The target is a rhodanese domain-containing protein from Saccharomycetales, and the sequence used here may cover just one domain of it. The binding site combines loops bearing aromatic, aliphatic and acidic side chains with helical segments, including one near the C-terminus.

Target sequence: MPTVADIKYLEPTTLRNWLRQGCSATGSKFLVVDVRDFDYVGGHIKNGRNLPANTLTKELPKLAEDVLDKDYKDVVFHCALSQQRGPTAAMSFLRYLNKTETEIKGLTVWILRGGFTKWQELYGEDDSATEGYDKRIWEFQ

Starting binder, a 115-residue nanobody (VHH): QLQLVESGGGLVQAGGSMRLSCAASRNIENYLVGWHRQAPGKQRELVAKIVFDMIDYADSVKGRFTISRDNTKNTVYLQMNSLKVEDTAVYYCAASTLKDDLEYWGQGTQVTVSS

The predicted pose of the binder on its target:
């Protein structure tokens, strides 16, 4: 069972490849969890799930059930910058699994390096990678 | 550095209308701006948010509240119609940039809806 020390960072270019091929590097299903709350604007990663950080604790049981039932082996957390809320969410998820003794074989928990801010710099205008992109929001920040 | 000052709150009868204003100390055209509220004993909740022409509302206020802004006055408004007693709360204006996770908050303005 992975611990908080086993959390890895995922490069945007690697996640872009997973989107293109429809699976992670190991050929498994992956889930992107965007924990932006008030600032969930200006686009999001294609097929990502928004699970706001301020409600995450209440949603952890359902998230864990979905990851197990849907056989996700890679769960990628991010926020705007992946400096606070994203890492905290990844840690909370693993702590929940350990506390409840929920075993998910082959699970890797990732933090998307640079968050959505870096993602949109690279792939914001790529409709196959990003949904709902609004260039104005990012150009004036 | 950014200062936000709410105004326009007060006492109003159920079914009435009220407009709140959030005046910013500088241009906030590119900021995400939102109205939140906190009723006694409850958690603060997002009511409405606006960035450029993108607007989003909490389900509990859709059709009754309208967020808008006047960039020439650095001000964001919340027009509240068909007010209910359950709308009674302190209303806060918040603004955020997307670059650094910083949120700026006003001091709040009380809205009290009497039956």
């Amino acid at each position: 069972m992975p611990t908080v020390a086993d959390i890895k960072y995922l490069e945007p270019t690697t996640l872009r490849n997973w989107l293109r091929q429809g699976c992670s590097a190991t050929g498994s299903k992956f889930l992107v969890v965007d924990v932006r709350d008030f600032d969930y604007v200006g686009g999001h990663i294609k097929n990502g799930r928004n699970l706001p950080a301020n409600t995450l604790t209440k949603e952890l049981p359902k998230l864990a059930e979905d990851v197990l039932d849907k056989d996700y082996k890679d769960v990628v957390f991010h926020c705007a910058l992946s400096q606070q809320r994203g890492p905290t969410a990844a840690m909370s998820f693993l702590r929940y699994l350990n506390k409840t003794e929920t075993e998910i074989k082959g699970l890797t928990v990732w933090i998307l390096r640079g968050g959505f801010t870096k993602w949109q710099e690279l792939y914001g205008e790529d409709d196959s990678a990003t949904e709902g992109y609004d260039k104005r929001i990012w150009e004036f920040q | 550095q950014l200062q936000l000052v709410e105004s326009g709150g007060g006492l109003v009868q159920a079914g009435g209308s009220m407009r709140l204003s959030c005046a910013a100390s500088r241009n906030i055209e590119n900021y995400l701006v939102g109205w939140h509220r906190q009723a006694p004993g409850k958690q603060r909740e997002l009511v409405a948010k606006i960035v450029f022409d993108m607007i989003d509302y909490a389900d509990s206020v859709k059709g009754r509240f309208t967020i808008s802004r006047d960039n020439t006055k650095n001000t964001v408004y919340l027009q509240m119609n068909s007010l209910k007693v359950e709308d009674t709360a302190v209303y806060y204006c918040a603004a955020s940039t997307l670059k650094d996770d910083l949120e700026y908050w006003g001091q709040g303005t009380q809205v009290t809806v009497s039956s």

All structures and binding outcomes described here are computed, not measured. Numbering is sequential along each chain and follows no antibody scheme. Each mutant is made from the best design so far.

In the starting model, binder L32, H36, L46, K49 and A94 surround target F38. Binder V51, F52 and M54 in CDR2 gather around target I137, while L98 in CDR3 reaches target D39, V41 and W138. Salt bridges join binder D53 to target R136 and binder D101 to target R85.

In the F52D mutant, the binder's predicted hold on the target is essentially unchanged. The CDR2 phenylalanine lies against target R136, I137 and F140, whereas aspartate reaches only F140, and binder M54 trades target D134 for V41. The aromatic ring appears dispensable, but the starting design remains the best so far.

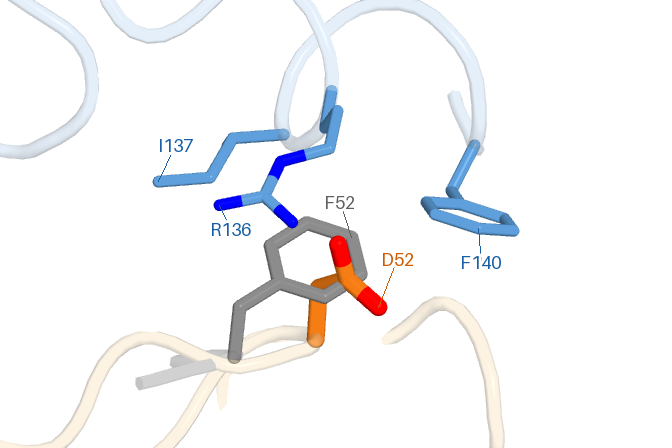
F52D beside target R136, I137 and F140, with the old side chain in gray, the new one in orange and target residues in blue. In every panel, a dashed line is a polar contact in that particular model; the text follows the consensus of the predictions, so the two can differ.

With K99L in place, the binder is predicted to underperform the best design so far. Both side chains at this CDR3 position touch target Q141, and binder D101 is no longer close to target D39. These contacts do not explain the loss, and lysine stays.

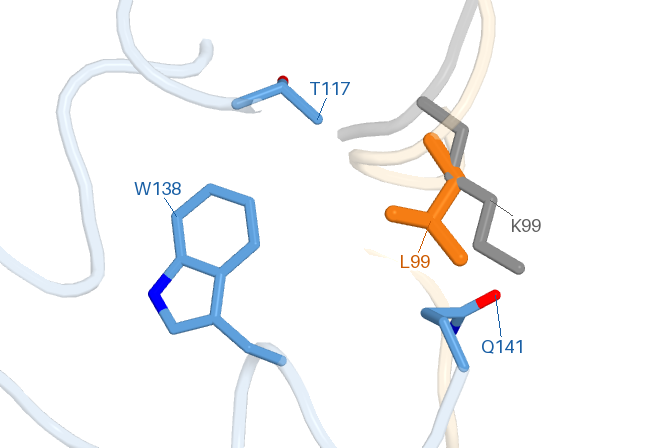
K99L with target T117, W138 and Q141.

The F52L mutation tightens predicted binding. Leucine keeps the ring's contacts with target R136, I137 and F140, and a smaller aliphatic group may fit this helical surface more comfortably. The cause is uncertain, because binder M54 also leaves target D134, and binder D101 loses both its salt bridge to target R85 and its proximity to the like-charged D39. F52L is carried forward.

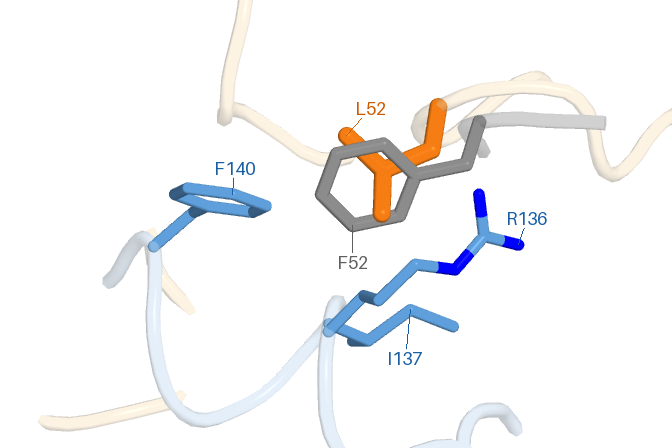
F52L with target R136, I137 and F140.

Introduced into the F52L design, L98Q produces a large loss in predicted binding. The CDR3 leucine sits among target D39, V41, W138 and Q141, spanning the loop and the C-terminal region. The mutant cannot be placed reliably on the target, so its contacts are unknown. A polar amide is plausibly costly to bury beside valine and tryptophan, and leucine is retained.

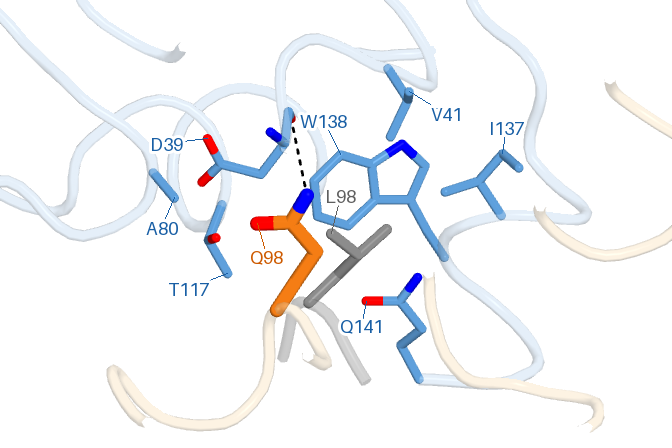
L98Q with target residues including D39, V41, W138 and Q141.

The computed change in binding for V51I/L102I is an increase. In CDR2, V51 touches target V41 and I137, while isoleucine touches only I137. Position 102 in CDR3 makes no lasting contact with either side chain. Binder D101 regains its salt bridge to target R85, and binder K99 loses a hydrogen bond to the target Q141 backbone. Neither mutation can be credited alone, and both are carried forward.

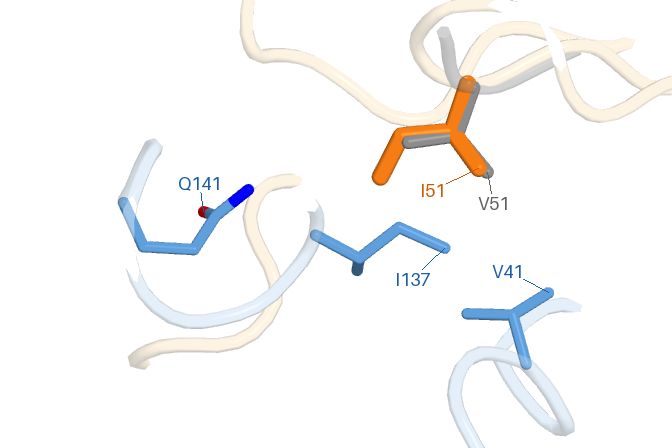
V51I with target V41, I137 and Q141.

For S96K, predicted binding is higher than for the best design so far. The CDR3 serine only grazes target F38. Lysine lies along target F38 and D39 and forms a salt bridge with D39, while binder K99 gains contact with target W138. The long hydrocarbon stem and charged tip seem to suit this aromatic and acidic pair, outweighing any repulsion from nearby target R85. S96K joins F52L/V51I/L102I.

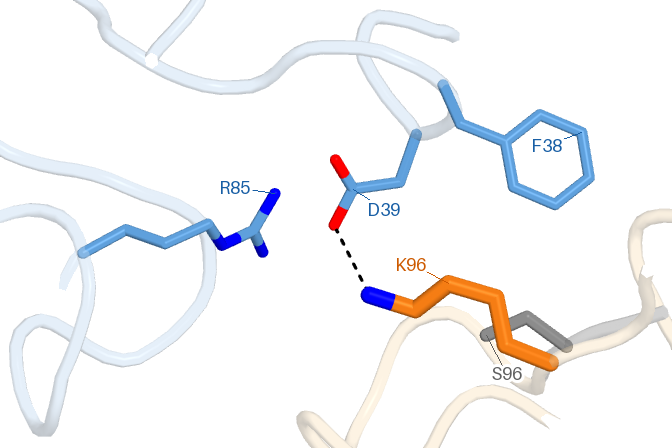
S96K with target F38, D39 and R85.

In the K49L mutant, the modelled hold on the target is much weaker. This CDR2 lysine donates hydrogen bonds to the backbone of target F38 and Y40 and rests against F38 and V41. Leucine has no side-chain donor and keeps only the V41 contact. New contacts from binder L98 to target I137 and binder E103 to target F38 apparently cannot compensate, and the mutation is dropped.

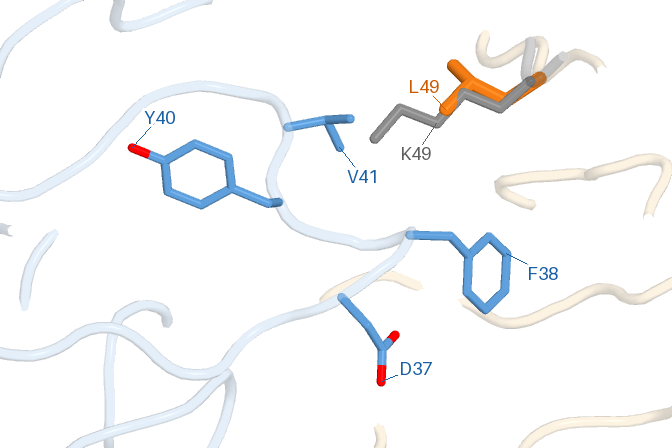
K49L with target D37, F38, Y40 and V41.

With K49M in place, the binder is predicted to fall far short of the best design so far. Methionine is unbranched and closer to lysine in shape, yet it too touches only target V41, losing the F38 contact and the backbone hydrogen bonds. Both substitutions suggest that the target loop needs the ammonium group, so K49 stays.

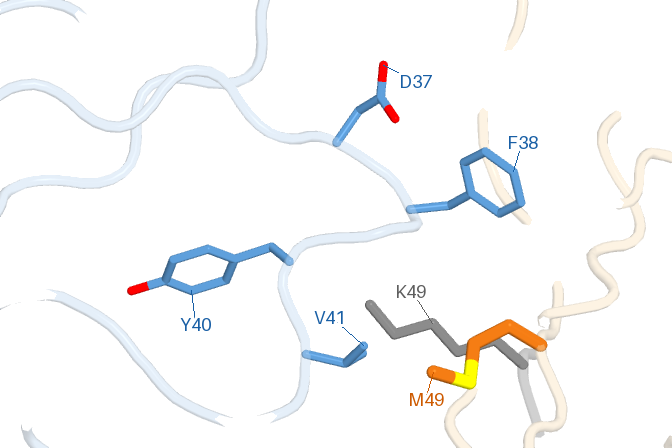
K49M with target D37, F38, Y40 and V41.

The G34R mutation greatly loosens predicted binding. Glycine at this CDR1 position scarcely meets target F38. Arginine contacts the ring directly, but binder H36 and K49 lose their packing against it, as does binder K96 against target D39. Glycine probably leaves the room that F38 needs to settle among the surrounding side chains, and it is retained.

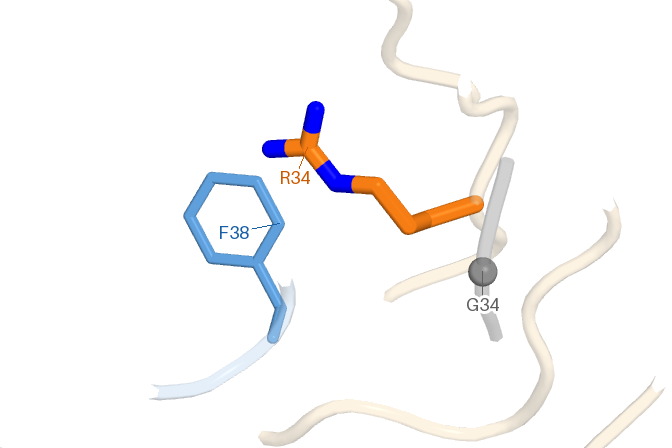
G34R with target F38.

Introduced into the best design so far, K99T produces no clear change in predicted binding. Lysine rests against target W138 and Q141, whereas threonine only brushes target L81, T117 and Q141. The lysine's packing therefore seems to contribute little. The mutation is not adopted.

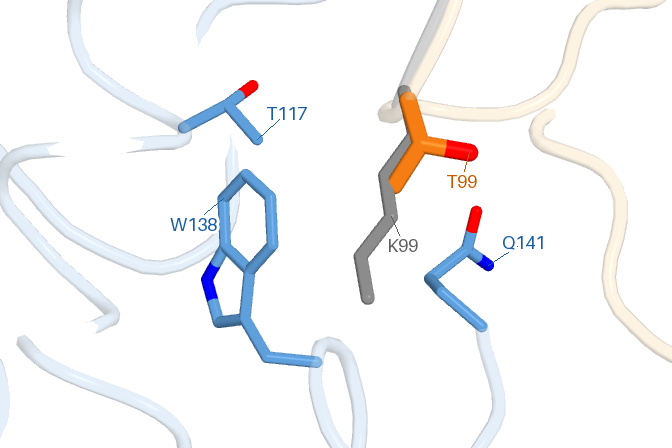
K99T with target T117, W138 and Q141.

For M54F/K99R, the computed binding shows neither a gain nor a loss. At position 54 in CDR2, phenylalanine keeps methionine's contact with target V41 but not with I137. Arginine at 99 still touches target Q141, exchanges packing on W138 for a hydrogen bond to its backbone, and forms a salt bridge with target E121. The effects may cancel or may each be small, and neither mutation is kept.

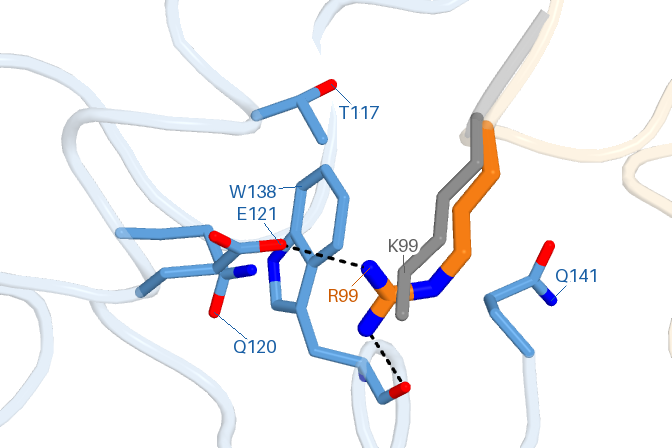
K99R with target residues including E121, W138 and Q141.

For L98Y, predicted binding is much lower. Tyrosine preserves leucine's contacts with target V41, W138 and Q141, along with the main-chain hydrogen bond to Q141, and adds D39 and I137. Binder K99, however, loses target W138. The larger, rigid ring may crowd a space that leucine fits, so touching more of the target need not help. Leucine stays.

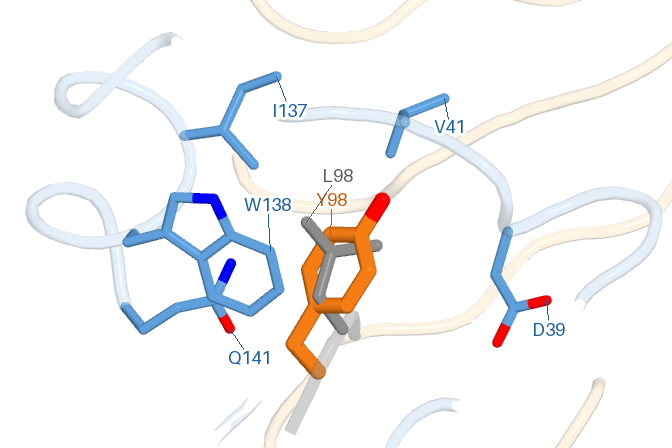
L98Y with target D39, V41, I137, W138 and Q141.

In the D53G mutant, the expected hold on the target is about the same. The CDR2 aspartate forms a salt bridge with target R136, and glycine makes no persistent contact in its place. The attraction of an ion pair is often offset by the cost of stripping water from its charges, which may apply here. D53 is retained.

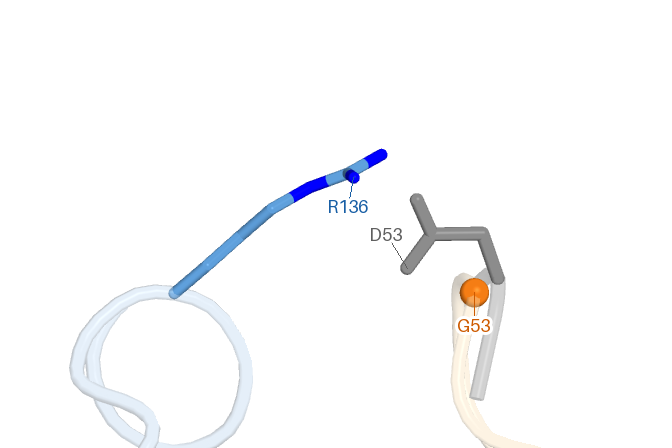
D53G with target R136.

With V33F/L98I in place, the binder is predicted to trail the best design so far. Position 33 in CDR1 is only marginally in touch with target F38 before and after. Isoleucine at 98 keeps target W138 and Q141, including the main-chain hydrogen bond, but exchanges V41 for I137, and binder K99 gains a hydrogen bond to the W138 backbone. The result fits a preference for leucine's shape, although the added bulk at 33 could also be responsible. The pair is dropped.

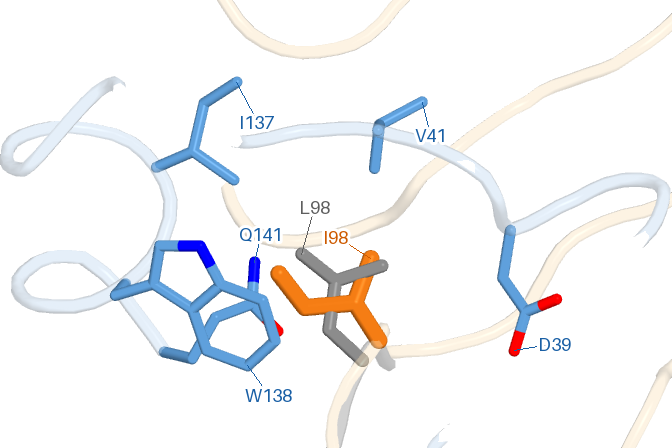
L98I with target D39, V41, I137, W138 and Q141.

The D101I mutation roughly preserves modelled binding. The CDR3 aspartate pairs with target R85 but also sits near the negative charge of target D39. Isoleucine has neither interaction and leans on target Q84 instead. Removing an attraction and a repulsion together may leave the balance intact, and the mutation is not carried forward.

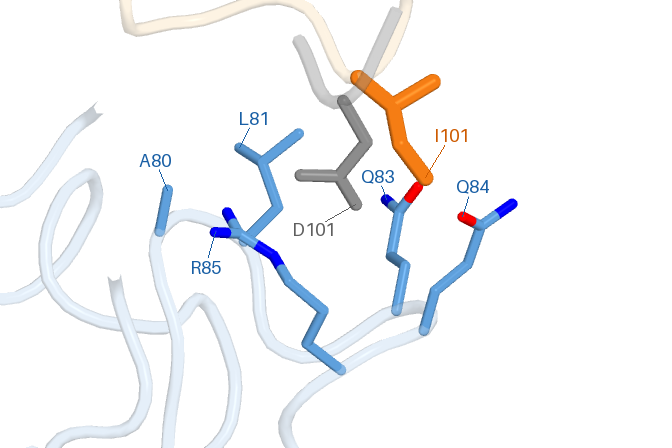
D101I with target A80, L81, Q83, Q84 and R85.

Introduced together, N30T/K99F produce a loss in predicted binding. In CDR1, N30 lies against target F140 and makes a main-chain hydrogen bond to Q141, while threonine hardly reaches either. Phenylalanine at 99 keeps target W138 and Q141 and adds T117. The weakened CDR1 contact, a hydrophobic group at 99 as in K99L, or both could be the cause. Neither mutation is kept.

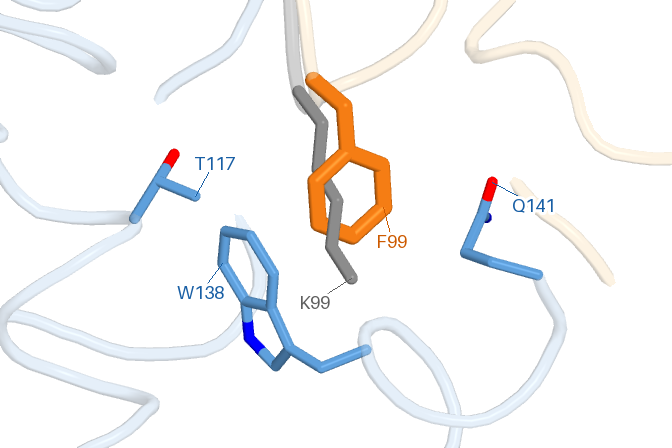
K99F with target T117, W138 and Q141.

The computed effect of K96V is a decrease in binding. Valine still touches target F38 but gives up the packing and salt bridge with D39, while binder L32 picks up target V41. As with serine here, a short uncharged side chain does less well than lysine, which supports engagement of D39 as the source of its advantage. K96 stays.

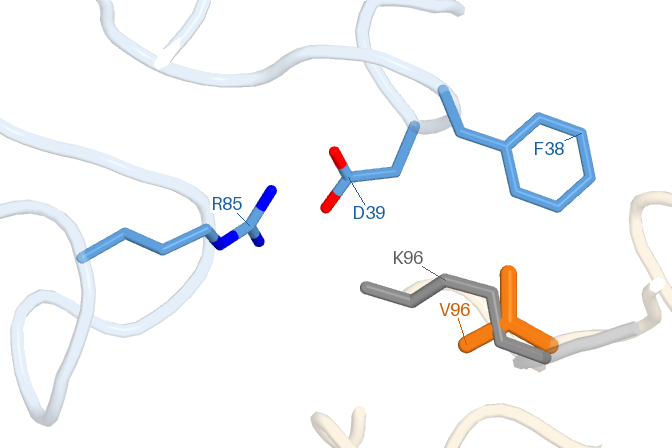
K96V with target F38, D39 and R85.

For L52I/K99P, predicted binding is lower. Isoleucine at 52 meets target R136, I137 and F140 just as leucine does. Proline at 99 leaves target W138 and Q141 and only skims L81 and T117, while binder Q43 gains a hydrogen bond to target K58. Proline may constrain CDR3 next to L98, but altered branching at 52 cannot be excluded as a cause. The pair is not adopted.

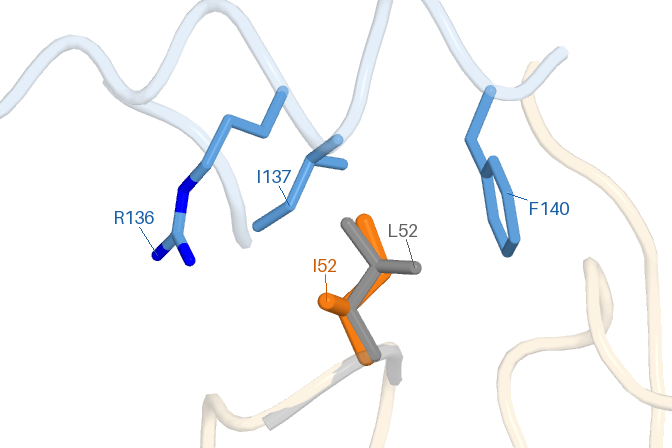
L52I with target R136, I137 and F140.

The best design overall is V51I/F52L/S96K/L102I. It ranks far above the starting design in predicted binding, and its interface is modelled with confidence.

Final sequence: QLQLVESGGGLVQAGGSMRLSCAASRNIENYLVGWHRQAPGKQRELVAKIILDMIDYADSVKGRFTISRDNTKNTVYLQMNSLKVEDTAVYYCAAKTLKDDIEYWGQGTQVTVSS

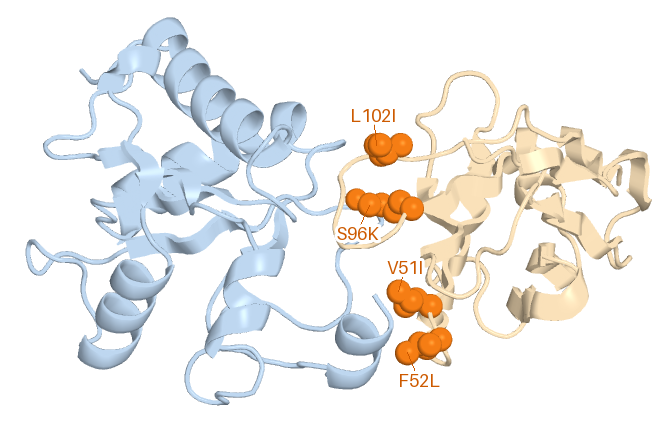
The whole final complex, with the target in pale blue, the binder in pale orange and the side chains that differ from the start as orange spheres.

The predictions favor a binder that encloses target F38 and satisfies the polar groups around it. Binder L32, H36, L46 and A94 line the ring, and glycine at 34 appears to leave it room. Lysine is favored at 49, where it hydrogen-bonds to the backbone of target F38 and Y40, and at 96, where it touches F38 and pairs with D39. Toward the target's C-terminal helix, the preference is for leucine at 98, between target V41 and W138, and leucine at 52, against target R136, I137 and F140. Isoleucines at binder positions 51 and 102 are supported only as a pair.

The changes most disfavored are a hydrophobic replacement for binder K49, a bulky arginine at 34, and glutamine or tyrosine at 98. Binder position 99 tolerates the polar residues tried, whereas every mutant with a nonpolar residue there fares worse, though only K99L isolates that effect. The salt bridges from binder D53 and D101 can each be given up at little predicted cost. Close fit and well-placed lysines appear to matter more to this target than additional contacts.